# A minibinder against a bacterial short-chain dehydrogenase

## The covered surface

The surface covered by the binder on this bacterial short-chain dehydrogenase was built mostly from loops and helices, with aromatic and aliphatic side chains lying among charged and polar ones. All structures were computed and all binding effects were judged in silico, so nothing here was measured.

Target sequence: MSRSHRRVAAVTGATSGIGRATALELLEQGHWSVVGCGRRAQRLSELEAEAARADKLFAGLAADVAEASLVQRLSDLAQQRTGLAPTLFVLSAGRGLRGTLLTSDEQAWPQLFETNVLALFGQMRDCARLLLADTASAEAGVPRDIVVIGSTAGRTVSSANPVYGATKFALHSVVESLRQEVAPSGVRVTLVEPGFVRSGFQEVAAYEQAFMRQVEADCGPLLVPEDVARAIAFAVSQPAHVHIDDIRLRPTRQKI

Starting sequence of the 63-residue binder: GEKVTLSVPDPDGEERFPVEVELERRGDMQILRYEGRQYEVPASLTDEQLAKPVQILVNLVHN

Co-folded model of the target and the binder:
């Protein structure tokens, strides 16, 4: 019934965290098919099977998110599986690095900047070029979106991880620049900046569980990836002429 | 309380980083303090066991 109105999203980092939650949220809303990438083929296959059992389409691409051709490969997969190019790209992959400038491992810096800055700049550019070339969607009034997952570390200097933070500042700067550049052509670019998002629960020692209960009592409930996914889905559900530029969200009781 | 420097792992990487916290013993439990937050943990925890709560606190305070 609704398949004549189906749209496609491409999601990086689709096997865990915010990326996985976003893929699932879009599939649940009924008019999306999703293509996604991650490093572990088995997790992608499991997500494909889960979607298929619910009469939804998820197609996985096993790839390193830093690959230069990643966005084109996701677009090709979308066209192969659905006959449609993506009209939404969600860029959620990255890596962390702890340590001050004096204590962080300098040997990790090149890969950090490659993953968090250069690869993402390339992905954003490739997404923008594909969406700008998609005149059919523009003429049909279909929104064309790029969503980039940032961090509060890209807005406020952190004493605990300033080298990581520097990569997020660089990312946020270029996201805004891209938004301005493509806005006259009707392409939307949204920066999402979550606060603390609780990772998935795993088997942990009793003292760790008790500690987390105290944290939850103090400033919880904390965000879960699904909270961020719903904010993304809300932003991209706006009519094509309405743009939500930036969403900063955090647990209500988290002061900073 | 006693200031202690712990080697804390990066959640996404293989790196460890020094983090200074304050510990105050309260019998079988101790108060772990960091940047205006405090929580109770068993006094018997090793430095390695403490590293996970501290990692969470660092993320909570600075993110």
């Amino acid at each position: 019934m609704s398949r004549s109105h189906r749209r496609v999203a491409a999601v990086t980092g689709a096997t865990s965290g915010i990326g996985r939650a976003t893929a699932l949220e879009l599939l649940e809303q009924g008019h999306w098919s999703v293509v996604g990438c991650g490093r572990r083929a088995q997790r992608l296959s499991e997500l494909e099977a889960e979607a298929a059992r619910a009469d939804k389409l998820f197609a996985g691409l096993a790839a390193d998110v830093a690959e230069a051709s990643l966005v084109q490969r996701l677009s090709d997969l979308a066209q192969q599986r659905t006959g449609l190019a993506p009209t939404l790209f969600v860029l959620s992959a990255g890596r962390g690095l702890r340590g001050t400038l004096l204590t962080s491992d300098e040997q990790a810096w090149p890969q950090l900047f490659e993953t968090n800055v250069l690869a993402l700049f390339g992905q954003m550019r490739d997404c923008a070029r594909l969406l700008l070339a998609d005149t059919a969607s523009a003429e049909a009034g279909v929104p064309r979106d790029i969503v980039v997952i940032g961090s509060t570390a890209g807005r406020t200097v952190s004493s605990a991880n300033p080298v990581y933070g520097a990569t997020k500042f660089a990312l946020h700067s270029v996201v805004e620049s891209l938004r301005q550049e493509v806005a006259p052509s009707g392409v939307r670019v949204t920066l999402v900046e979550p606060g603390f998002v609780r990772s998935g629960f795993q088997e942990v020692a009793a003292y760790e569980q008790a500690f987390m209960r105290q944290v939850e009592a103090d400033c919880g409930p904390l965000l879960v990836p699904e909270d961020v996914a719903r904010a993304i889905a809300f932003a991209v559900s706006q009519p094509a002429h309405v743009h939500i530029d930036d969403i900063r969200l955090r647990p209500t009781r988290q002061k900073i | 309380g006693e200031k202690v420097t712990l080697s804390v792992p990066d959640p996404d990487g293989e790196e460890r980083f020094p983090v200074e916290v304050e510990l105050e013993r309260r019998g079988d439990m101790q108060i772990l303090r960091y940047e205006g937050r405090q929580y109770e943990v068993p006094a018997s925890l090793t430095d390695e066991q403490l590293a996970k709560p501290v990692q969470i606190l660092v993320n909570l305070v600075h993110n």

Each step mutated the running best, initially this starting design, which the model could not place on the target with confidence.

## The binder's helix and the loop around position 10

Step 1 made P53D in the binder's helix, where the proline had no reliable contacts to assign. With this mutation, the binder was predicted to grip the target more loosely than the starting design did. The variant also lacked a dependable pose, so contacts could not explain the loss, and it was dropped.

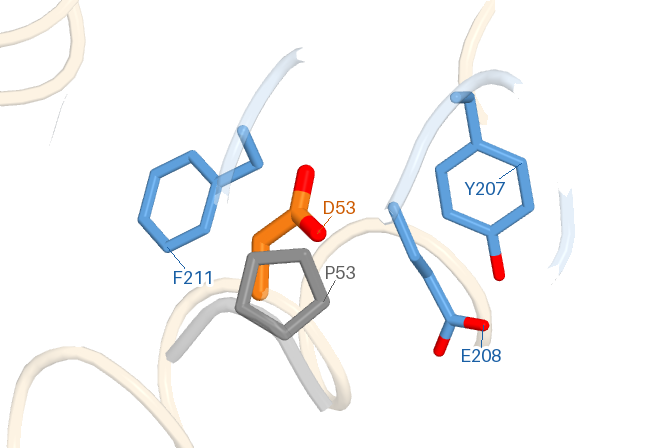
P53D near target Y207, E208 and F211, with the old side chain in gray, the new one in orange and target residues in blue. These views use one predicted model apiece and draw its polar contacts as dashes; the text counts only contacts that most of the models share.

Step 2 made D10N in a binder loop, at an aspartate whose partners were likewise unknown. Under this variant, the predicted interaction was favoured, and it became the running best. A defined pose emerged, with N10 resting against target L97 and R98 and hydrogen bonding to the R98 backbone. Asparagine is about the size of aspartate but is neutral and can donate hydrogen bonds, which probably suited this stretch of main chain.

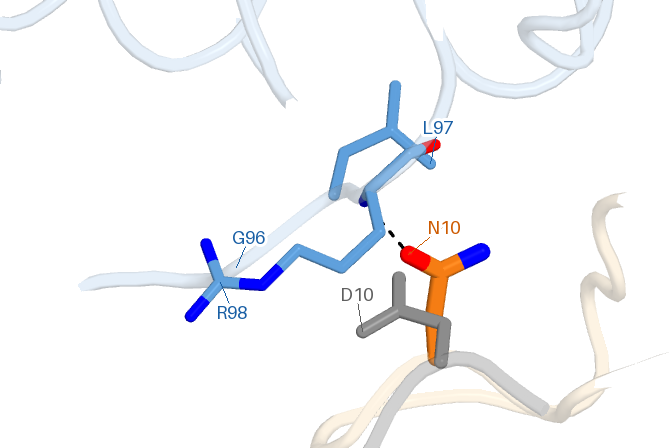
D10N beside target G96, L97 and R98.

Step 3 combined N10D+P18L, removing that asparagine along with a strand 2 proline that lay against target T103. The model estimated that the pair greatly diminished binding, and it was discarded. The pose became uncertain again. Undoing step 2 could have been enough to cause this, so the effect of P18L remained unknown.

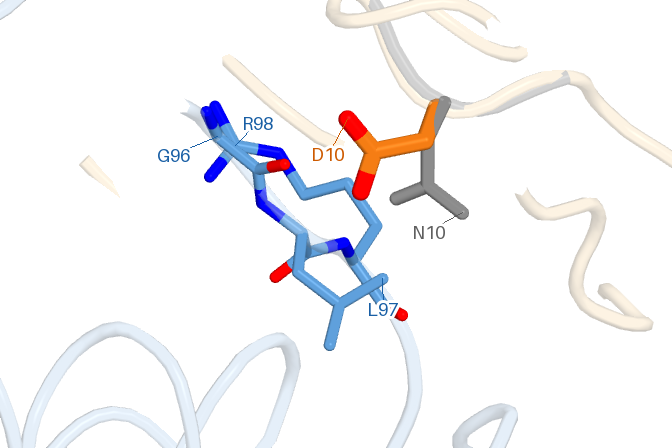
N10D laid onto the earlier design's pose, beside target G96, L97 and R98.

## Strand 4 and the other contacts around it

Step 4 made Y39W+L60V. Binder Y39, on strand 4, lay against target F211, Q214, V215 and D218 and hydrogen bonded to D218, while L60 in the helix touched target F196 and V215. In this variant, the predicted bond with the target was far weaker than in the running best, which stayed in place. No reliable pose remained. Tryptophan is bulkier than tyrosine and lacks its hydroxyl, and valine is shorter than leucine, so either could have spoiled the fit.

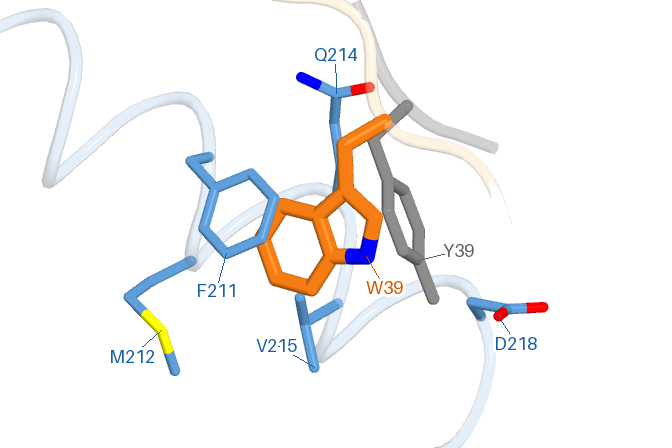
Y39W laid onto the earlier design's pose, among target F211, M212, Q214, V215 and D218.

Step 5 returned to the loop with N10D+P11D. Binder N10 held the backbone of target R98, and P11 only grazed that arginine. Once both mutations were made, the binder was expected to grip more loosely than the running best, and the pair was rejected. The model again failed to settle on a pose, as it had for every design with aspartate at position 10. That made N10D the likelier cause, although the two mutations were not separated.

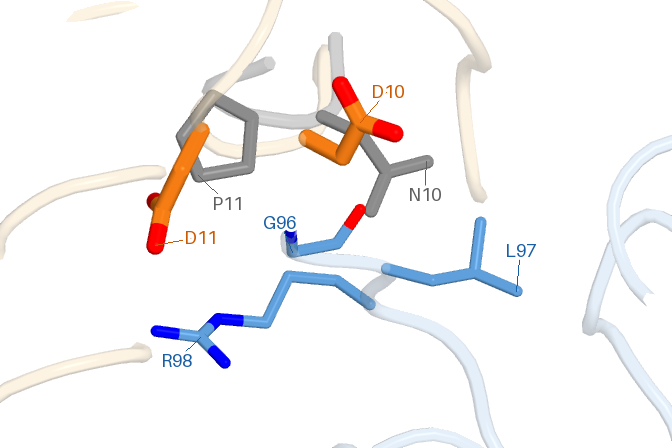
N10D+P11D laid onto the earlier design's pose, beside target G96, L97 and R98.

Step 6 made E15T+R37Y. Binder E15, in a loop, touched target D105 and A108, bringing two negative charges close together, and R37 on strand 4 formed a salt bridge with target D218. Under this variant, the computed interaction was favoured, and both mutations were carried forward.

T15 only brushed D105, and Y37 made slight contact with target D218, C219 and Q254. Elsewhere, binder P11 met target G96, D12 formed a salt bridge with R95, and V58 met R98, while binder H62 lost a backbone hydrogen bond to S158. Relief of the charge repulsion may have outweighed the lost salt bridge at position 37, but neither mutation was tested alone.

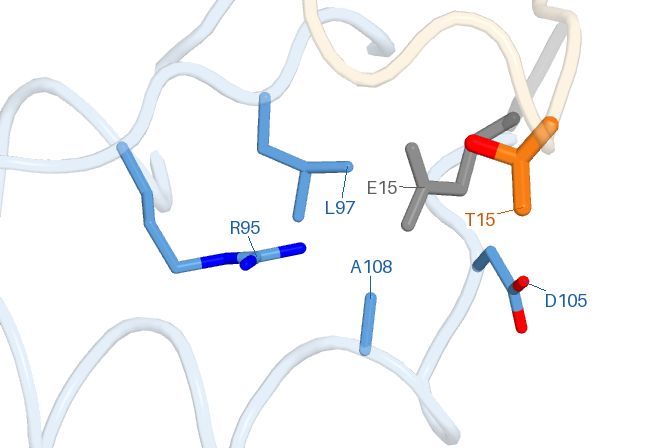
E15T with target R95, L97, D105 and A108.

Step 7 made Y39M+Q49I. Binder Y39 still lay along the target helix and bonded to D218, while Q49, in the binder's helix, touched target Y207 and shared a backbone hydrogen bond with it. The model estimated that these mutations sharply diminished binding, so neither was kept. It offered no trustworthy pose. Methionine retains hydrophobic character but has neither ring nor hydroxyl, a plausible cause that could not be separated from Q49I.

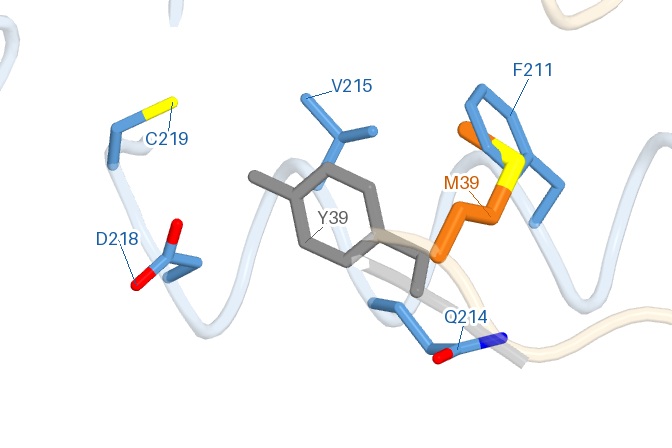
Y39M laid onto the earlier design's pose, among target F211, Q214, V215, D218 and C219.

## The contacts around target R98, F196 and Y207

Step 8 made F17Y+L60I. Binder F17, on strand 2, lay against target R98 and G99. L60 touched target F196 and V215 and had a backbone hydrogen bond with Q254. In this variant, the modelled bond with the target was stronger, making it the new running best. Y17 kept the same partners, and I60 kept F196 and Q254 but lost V215. These contacts did not explain the gain.

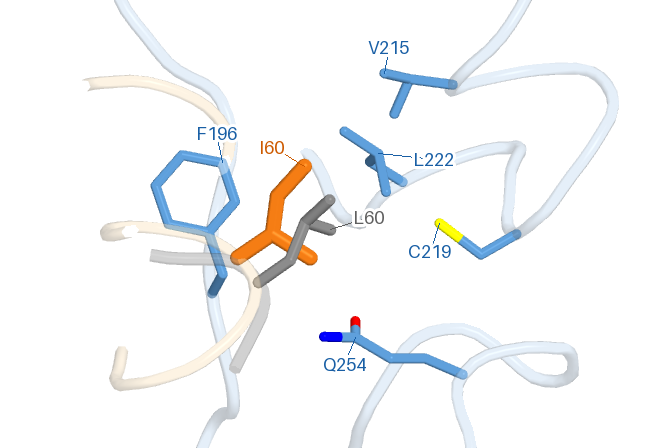
L60I among target F196, V215, C219, L222 and Q254.

Step 9 made N10E alone, replacing the asparagine that hydrogen bonded to the backbone of target R98. With glutamate there, the binder was predicted to grip far more loosely, and N10 was retained. E10 still bonded to that backbone and touched L97 and R98. However, binder P11 lost target G96, and the C-terminal N63 lost hydrogen bonds to target S151 and the P194 backbone. The longer, charged side chain may have shifted the binder enough to disturb distant contacts. Like aspartate, it fared worse than the neutral amide despite the neighbouring arginine.

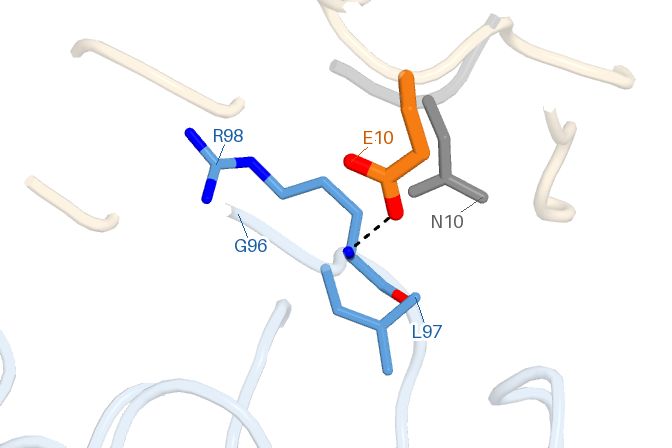
N10E beside target G96, L97 and R98.

Step 10 made E40Q+L45K. Binder E40, on strand 4, had a backbone hydrogen bond with target Q214, and L45, in the following loop, rested on target Y207. Under this variant, the predicted interaction was strongly disfavoured, and the running best stood. The binder could no longer be placed reliably. Putting a charge where leucine had covered an aromatic ring was a plausible cause, though E40Q may have contributed.

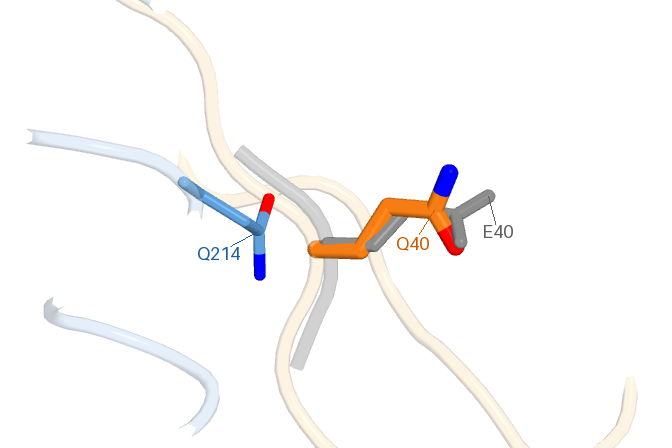
E40Q next to target Q214.

Step 11 made Y39K+N63K. Besides Y39 on the target helix, this replaced binder N63, which touched target G195 and hydrogen bonded to S151, T152 and the backbones of P194 and F196, with a further backbone bond to R98. The model estimated that the pair greatly diminished binding, and it was set aside. No dependable pose survived. Lysine probably could not reproduce either the tyrosine's flat packing or the asparagine's compact hydrogen bonding, but the share of each mutation was unknown.

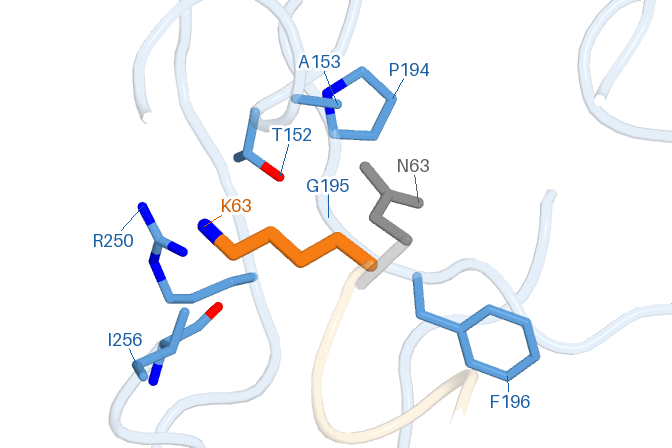
N63K laid onto the earlier design's pose, near target T152, A153, P194, G195 and F196.

Step 12 made E40K+V58T. Binder E40 had its backbone hydrogen bond with target Q214, and V58 in the helix only skimmed target R98. In this variant, the computed bond with the target was weaker than in the running best, so it was not adopted. K40 and T58 kept those same contacts, which left the loss unexplained.

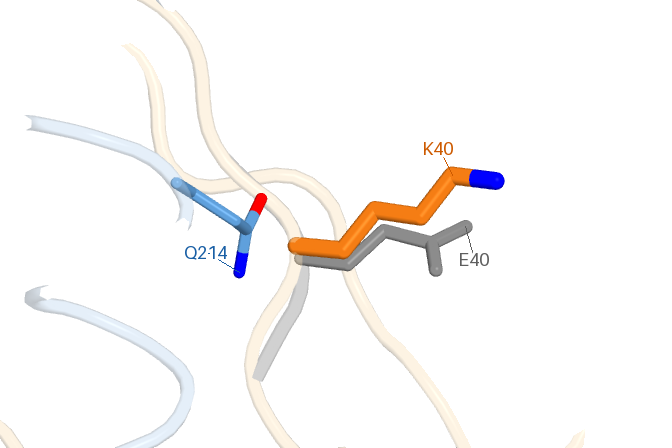
E40K next to target Q214.

## The binder's helix, loops and strand 3

Step 13 made P11D+P53L+I56T+N59A. Binder P11 touched target G96 and R98. In the helix, P53 lay against target Y207 and F211, I56 against F201, F211 and M212, and N59 touched F196 and hydrogen bonded to R98. Once these mutations were made, the binder was predicted to grip more tightly, and all four entered the running best.

D11 kept the proline's partners and added a salt bridge with R98, while L53 added contact with target E208. T56 only grazed M212, and A59 kept F196 without the hydrogen bond. Binder I60 gained target L222, whereas Q49 lost its backbone bond with Y207 and K52 lost contact with E208. The salt bridge and a leucine against aromatic rings may have outweighed these losses, but no single mutation could be credited. P11D, rejected alongside N10D in step 5, was at least tolerated with N10 present.

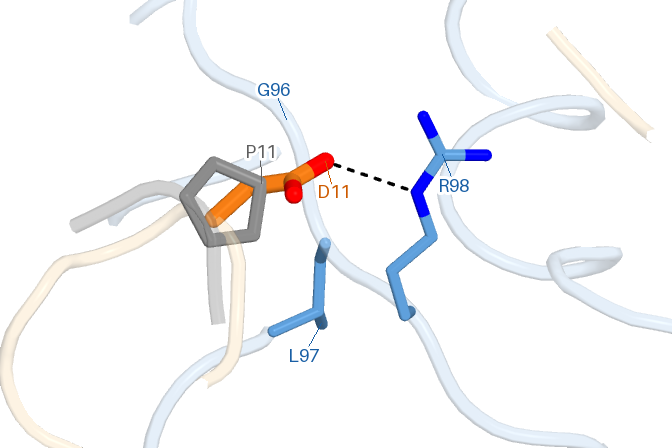
P11D beside target G96, L97 and R98.

Step 14 made T15F+Q55N. Binder T15 made only slight contact with target D105, and Q55 in the helix had no consistent partner. Under this variant, the predicted interaction was essentially unaffected, and the running best was kept. F15 lay against target D105, Q107 and A108, N55 hydrogen bonded to R98, and binder D12 gained a salt bridge with R95. Meanwhile, binder D11 lost its packing against G96 and R98, and L57 lost target F211. The gains and losses seemed to cancel.

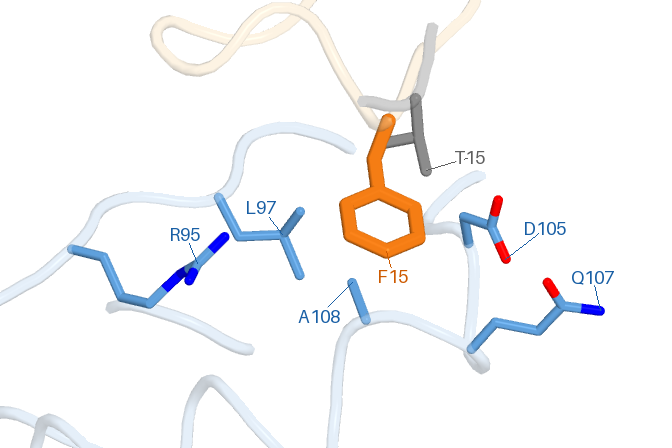
T15F with target R95, L97, D105, Q107 and A108.

Step 15 made N10Y+L32M. Binder N10 touched target L97 and R98 and bonded to the R98 backbone, while L32 on strand 3 just reached target F211. The model estimated that the pair severely diminished binding, and it was discarded. The pose was no longer reliable. A large ring probably could not stand in for the small amide, although L32M was not tested separately.

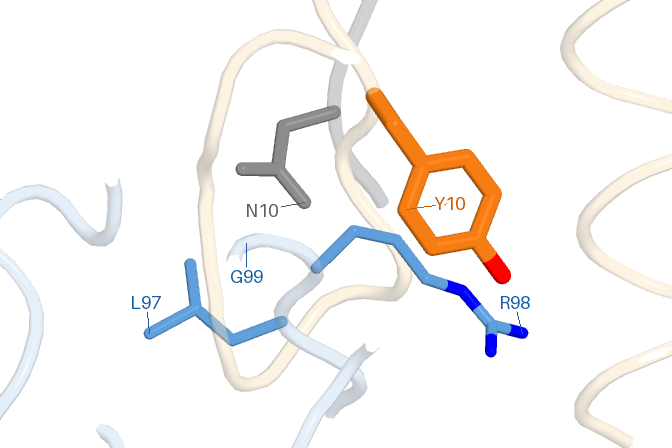
N10Y laid onto the earlier design's pose, beside target L97, R98 and G99.

## The whole interface

The best design was the one from step 13, carrying D10N+P11D+E15T+F17Y+R37Y+P53L+I56T+N59A+L60I. Its predicted binding was far better than that of the start, and its interface was modelled with confidence.

Final sequence: GEKVTLSVPNDDGETRYPVEVELERRGDMQILRYEGYQYEVPASLTDEQLAKLVQTLVAIVHN

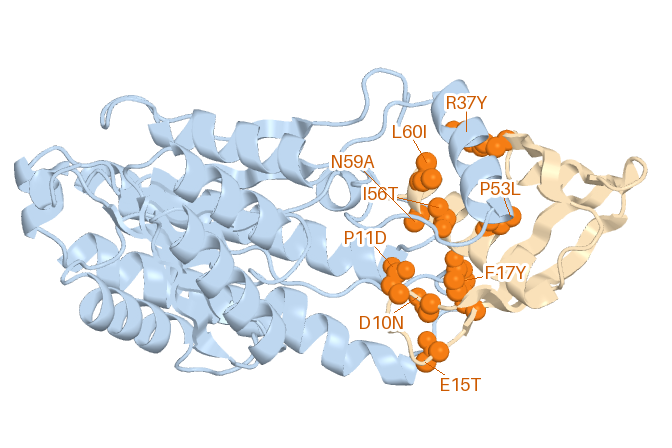
The final complex, with the target in pale blue, the binder in pale orange and the side chains that differ from the start as orange spheres.

At the target's L97–R98 loop, the predictions favoured a small, neutral amide at binder position 10, the only choice supported by single mutations. Aspartate at 11 supplied a salt bridge to R98, and an aromatic ring at 17 covered R98 and G99. Near target D105, the favoured designs had an uncharged residue at 15, with no evident benefit from extra bulk.

Along the target's Y207–D218 stretch, they favoured tyrosine at binder position 39, combining ring packing with a hydrogen bond to D218, and nonpolar P42, L45, L53 and L57 against target Y207 or F211. Binder A59 and I60 covered target F196, and the terminal N63 made hydrogen bonds around target S151, T152 and P194.

The predictions argued most clearly against an acidic residue at binder position 10. They also disfavoured variants with a bulky ring there, with Y39 or E40 replaced, or with lysine at 45 or 63, although each of those mutations was only seen together with another.